Mutational analysis of a minibinder against an archaeal SprT-like protein

The target is an SprT-like domain-containing protein from Archaea.

Target sequence: MGDDKVRGRVTRFVSATARASKVPKQPPLIPEGMLEHIESKLDVKEAPFLPHLARVRVIWLEIEADRLGNTHFEIPPHELEMRKRQHLPPGPVTIGIHPILADDSMLFAHTLVHELLHAAGLTEHNAKHADLVQEIAPSPKLSESPLLREIRDQALGQQEVKDWVCTHCGFIWNRTTVRAPSRCPKCARPFR

Starting minibinder sequence: MDQELVKKYLAALKSKSKAERKEGIFQLALLADAEPDTYEAGEIMLIVALQMVKDKKEDLRNQ

The two are predicted to dock like this:
């Protein structure tokens, strides 16, 4: 076994990325009551596709996706806009949700409501849209989301070394501050 | 939460410099960690999560 002091080191942020690397086998499901809740807050004048939300297909995005959710209309944008004005059906609509959200029901619901409002025809990213999403499926506080806390730990551990390793005694301890310690907490020798 | 620092590091996430984006991610996570029982900390970490996903995708393309 080599004496490479970074070899075999366990970093805490790896666990969050490992969970995000798997796409669930079961498709994402719209939580019971969610469509009814959205319908209670909107009407067809402001959300022309509202009556058609039950036909929206929801899928998991690929792990490499660069967003947590999206809404895809098969109908081209110019025709889609005409259909909004005339209160015609939107055609096929697919919502994609990032697999990372499978482990956090509050973030999943928050993201899904956001996309459902787009699918309903409320496509502007304005204060009303954000307020409505927050009212129907509030985003969690950091303290309420195990997923966001793991991402926080990952972000704080972006440093090349998340744990400190004593070059003398091999003791490993977690980074609790940004600054490296001057001495090993176990053997008291200068940290190298 | 210090709104001038939040504004500064949210802007850093838009930088073309990978190093500046990584610094912004780190600093935003520090700000959020100081106030975990707030709605703002949750929202900041959601923004950070999106940026980390985007940056991971960029790294894979640039291999």

All structures and effects on binding described here come from computation rather than experiment.

The first variant, L30M+M45Y, is expected to reduce affinity relative to the starting design, which remains the parent. On binder helix 2, M30 meets target L156 just as the leucine does. On helix 3, M45 lies against target L142, L148, I151 and R152, and tyrosine keeps all of these except L148. Binder loop residues P36 and D37 also lose their hydrogen bonds to target S143. A rigid aromatic ring may fit this largely aliphatic patch poorly, although the effects of the two mutations cannot be separated.

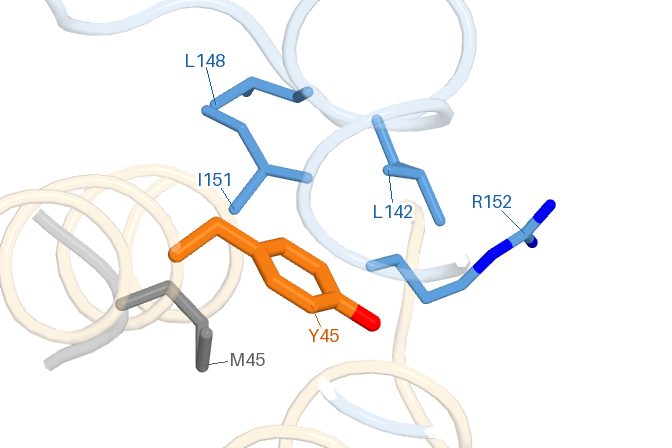
Binder mutation M45Y, with the old side chain in gray, the new one in orange and target L142, L148, I151 and R152 in blue. Throughout, dashed lines are the polar contacts of just the one model drawn; only those that persist from model to model count as bonds in the text.

With K57A, in binder helix 3, predicted binding is stronger. The lysine only grazes target E64, whereas the alanine rests against target D66. Binder L60 gains a contact with target E64, while binder L46 loses one with target L68. The lysine forms no salt bridge with this acidic loop, and shortening it plausibly lets the end of the helix settle closer. K57A is carried forward.

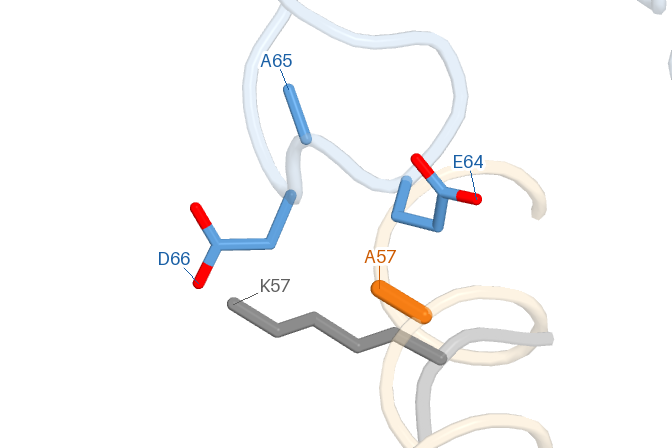
Binder mutation K57A beside target E64, A65 and D66.

A49G, also in helix 3, underperforms the new parent in silico. The alanine methyl group sits against target I151, which glycine hardly reaches. Binder L46 picks up target L68 and L148, but binder F26 loses target Q159. The likely costs are a small hydrophobic contact and some helix stability, since glycine makes the backbone more flexible.

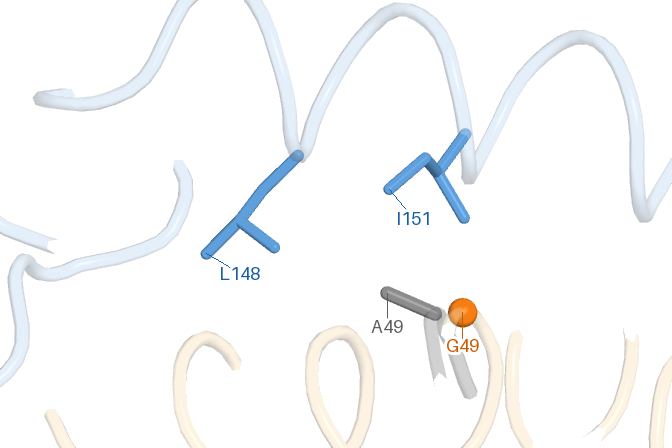
Binder mutation A49G with target L148 and I151.

Predicted affinity decreases sharply with A29Q in helix 2. The alanine lies against target L156. Glutamine reaches both A155 and L156 of the target, but binder L30 is separated from L156, and binder A41 from target L142. This suggests that a long polar side chain crowds a close hydrophobic approach and displaces other parts of the binder. The parent keeps A29.

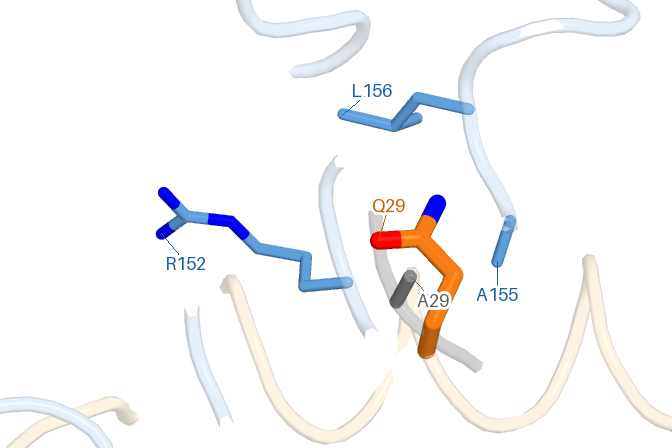
Binder mutation A29Q near target R152, A155 and L156.

L30Y+L46M leaves predicted binding about the same. In helix 2, Y30 retains the contact with target L156 and adds target R179. In helix 3, M46 retains target L107 and extends to H110 and L148, while binder D33 gains target T177. The longer list of contacts brings no net benefit, and neither mutation is kept.

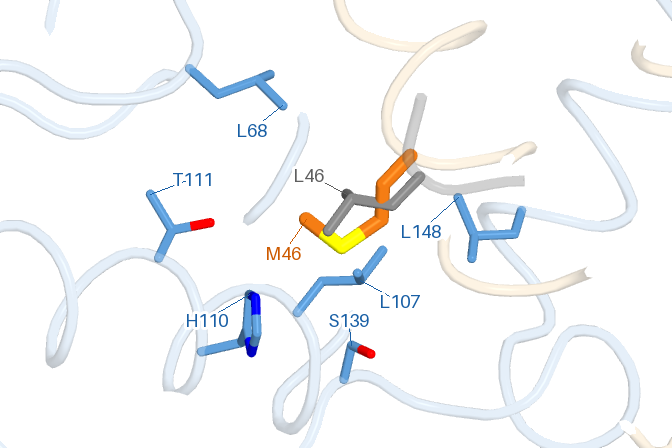
Binder mutation L46M among target L68, L107, H110, T111, S139 and L148.

K54F, in helix 3, performs on a par with the parent in silico and is not adopted. Lysine and phenylalanine both lean on target D66. Because a neutral ring can replace the charged side chain, the positive charge appears to contribute little in this pose.

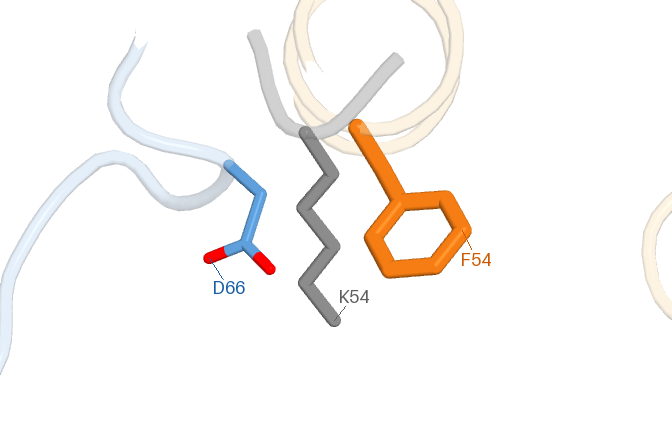
Binder mutation K54F next to target D66.

The helix 2 variant F26K is predicted to bind more tightly. Phenylalanine lies against target L156 and Q159, whereas lysine only skims these residues and A155. Binder A41 also loses its contact with target L142, so the contacts do not explain the gain. One possibility is that a flexible, charged side chain suits a partly exposed position better than an aromatic ring. F26K joins K57A in the parent.

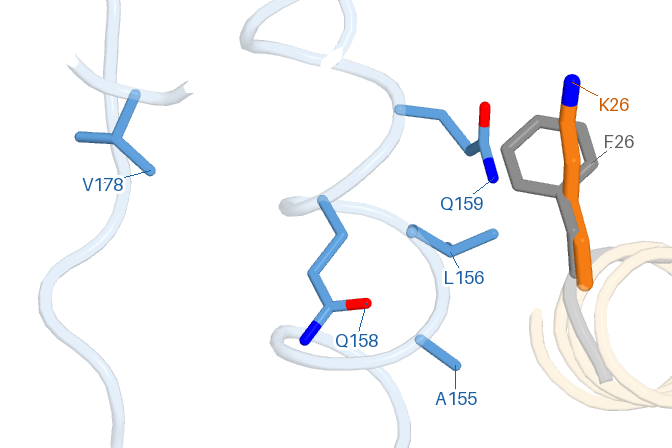
Binder mutation F26K with target A155, L156, Q158, Q159 and V178.

L60E, near the end of helix 3, is predicted to bind more weakly. Leucine contacts target E64, but glutamate makes no lasting contact with the target. Repulsion between the new carboxylate and the acidic target loop is a reasonable explanation, and L60 stays.

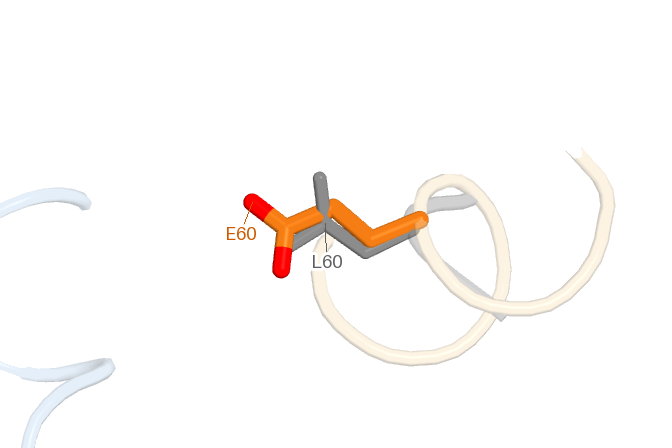
Binder mutation L60E, with the old binder overlaid on the new pose and no target residue close enough to draw.

When A49G is made in the parent carrying F26K+K57A, predicted binding is much weaker. Glycine again gives up most of the contact with target I151. This time binder A57 and L60 also come away from target D66 and E64, respectively. These are the contacts that arrive with K57A, which suggests that in this background a change in the middle of helix 3 loosens its far end. The parent is unchanged.

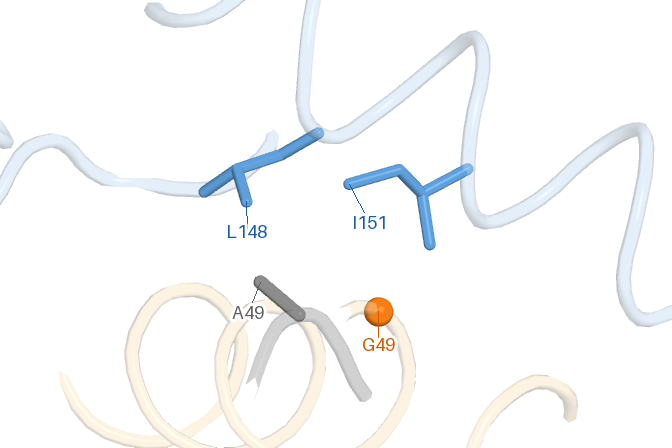
Binder mutation A49G alongside target L148 and I151.

K22G+D37A is expected to reduce affinity and is discarded. Position 22, in helix 2, has no persistent target contact as either residue. In the binder loop, D37 hydrogen bonds to target S143, whereas alanine only brushes target K141 and S143. Binder A41 regains target L142. The lost hydrogen bond, a helix destabilized by glycine, or both could account for the result.

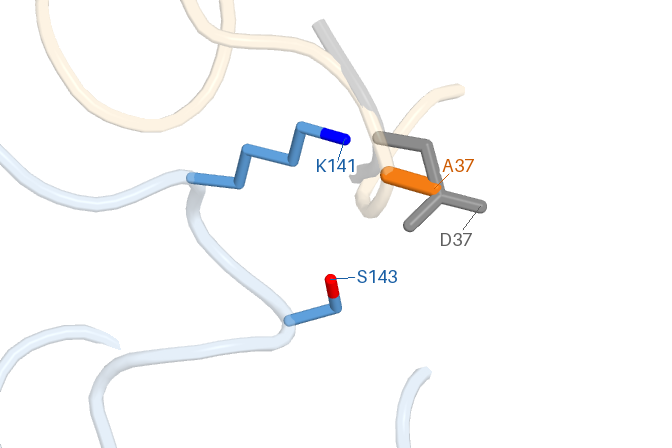
Binder mutation D37A near target K141 and S143.

A29G+D33E, both in helix 2, underperforms the parent in silico by a wide margin. Glycine replaces the close fit of A29 against target L156 with marginal contacts to target R152 and L156. E33 still lies along R152 and now reaches target T177, hydrogen bonding to its backbone, but the salt bridge between D33 and R152 is gone. Binder P36 also loses a hydrogen bond to target S143. The extra methylene of glutamate may carry the charge past its partner, and glycine may leave a gap, but neither mutation is tested alone. Both are dropped.

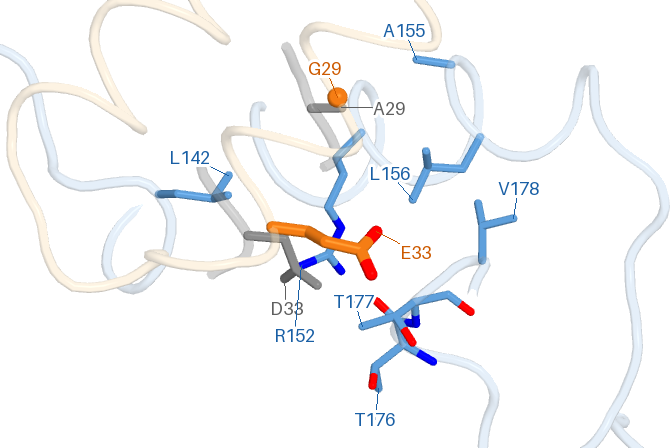
Binder mutations A29G+D33E with target L142, R152, A155, L156, T176, T177 and V178.

Predicted affinity increases with M45L+A49G in helix 3, and this variant becomes the parent. L45 keeps all the target partners of methionine, namely L142, L148, I151 and R152. G49 trades the alanine contact with target I151 for glancing contacts with target T17, I100 and I151. The binder shifts on the target, bringing its L46 against target L68 and L148. In the binder loop, D37 gains a backbone hydrogen bond with target K141, while P36 loses its hydrogen bonds to target L142 and S143.

Since A49G alone greatly weakens predicted binding in the same parent, M45L is what reverses the outcome. The shorter, branched leucine may favor a pose in which the missing methyl group at position 49 is tolerated or even useful. M45L is not tested with A49, so whether the glycine helps is unresolved.

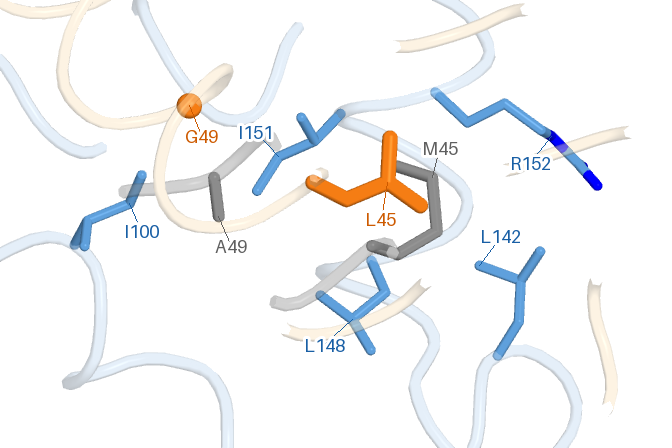
Binder mutations M45L+A49G with target I100, L142, L148, I151 and R152.

E58Q, toward the end of helix 3, makes no appreciable difference to predicted affinity and is not retained. Glutamate and glutamine both sit at the very edge of contact with target E64. Any repulsion relieved by removing the charge is probably too weak to matter.

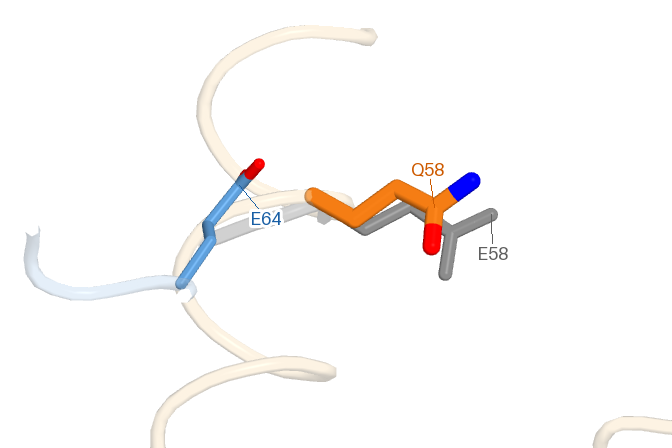
Binder mutation E58Q near target E64, with the old binder overlaid on the new pose.

V48I, in the same helix, is predicted to bind about as tightly as the parent. Both branched side chains rest on target I151, and the added carbon finds no new partner. Either hydrophobic residue seems adequate, and valine stays.

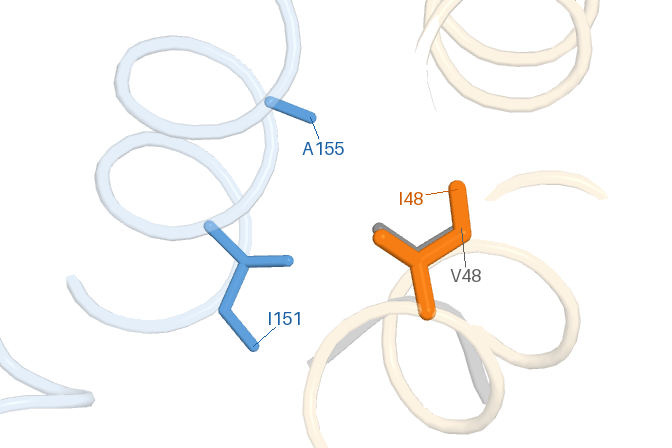
Binder mutation V48I with target I151 and A155.

With A11E, in helix 1, predicted binding is essentially unchanged. Neither alanine nor glutamate has a sustained contact with the target, consistent with a position outside the interface. The mutation is not carried forward.

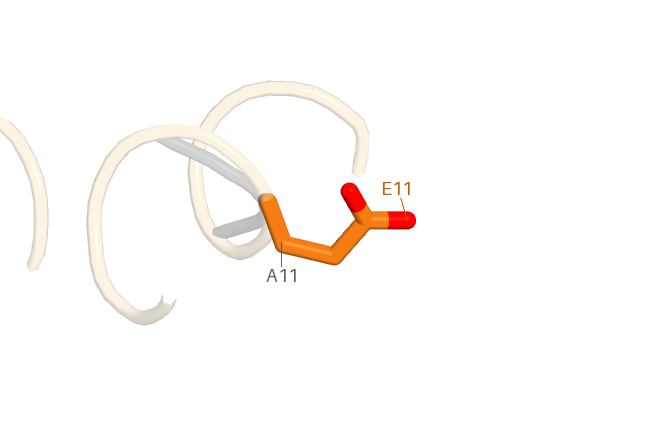
Binder mutation A11E, with no target residue close enough to draw.

The best design overall is F26K+M45L+A49G+K57A. It is predicted to bind far more tightly than the starting design, and its interface is modelled with confidence.

Final minibinder sequence: MDQELVKKYLAALKSKSKAERKEGIKQLALLADAEPDTYEAGEILLIVGLQMVKDKAEDLRNQ

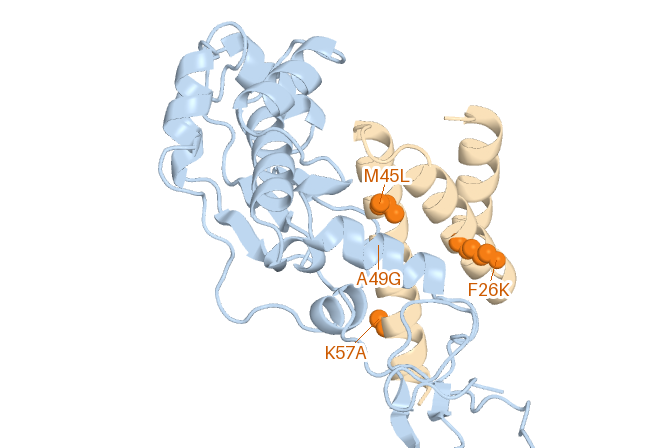
The whole final complex, with the target in pale blue, the binder in pale orange and the side chains that differ from the start as orange spheres.

The predictions favor a binder that covers the hydrophobic surface of this target with aliphatic side chains. On helix 3, binder L45 engages target L142, L148, I151 and R152, and binder L46 covers target L68, L107 and L148. Binder V48, L50, M52 and V53 extend this face. On helix 2, binder I25, A29 and L30 meet target A155 and L156, with small alanine preferred at position 29. Nearby, lysine is favored over phenylalanine at binder position 26.

Polar contacts flank this surface in the model. Binder D33 forms a salt bridge with target R152, and binder D37 hydrogen bonds with target K141. At the acidic target loop, binder K54 and R61 pair with target D66 and E64, although the charge at position 54 appears dispensable in an earlier parent. Between them, binder position 57 does better with alanine than with lysine.

The predictions argue against glutamine at binder position 29 and a negative charge at position 60. They also disfavor the pairs L30M+M45Y, K22G+D37A and A29G+D33E, each of which loses hydrogen bonding to target S143. Glycine at position 49 is favored only together with L45, so the two positions are best chosen jointly. Throughout, side chains that fit the pose appear to matter more for predicted affinity than side chains that simply reach more target residues.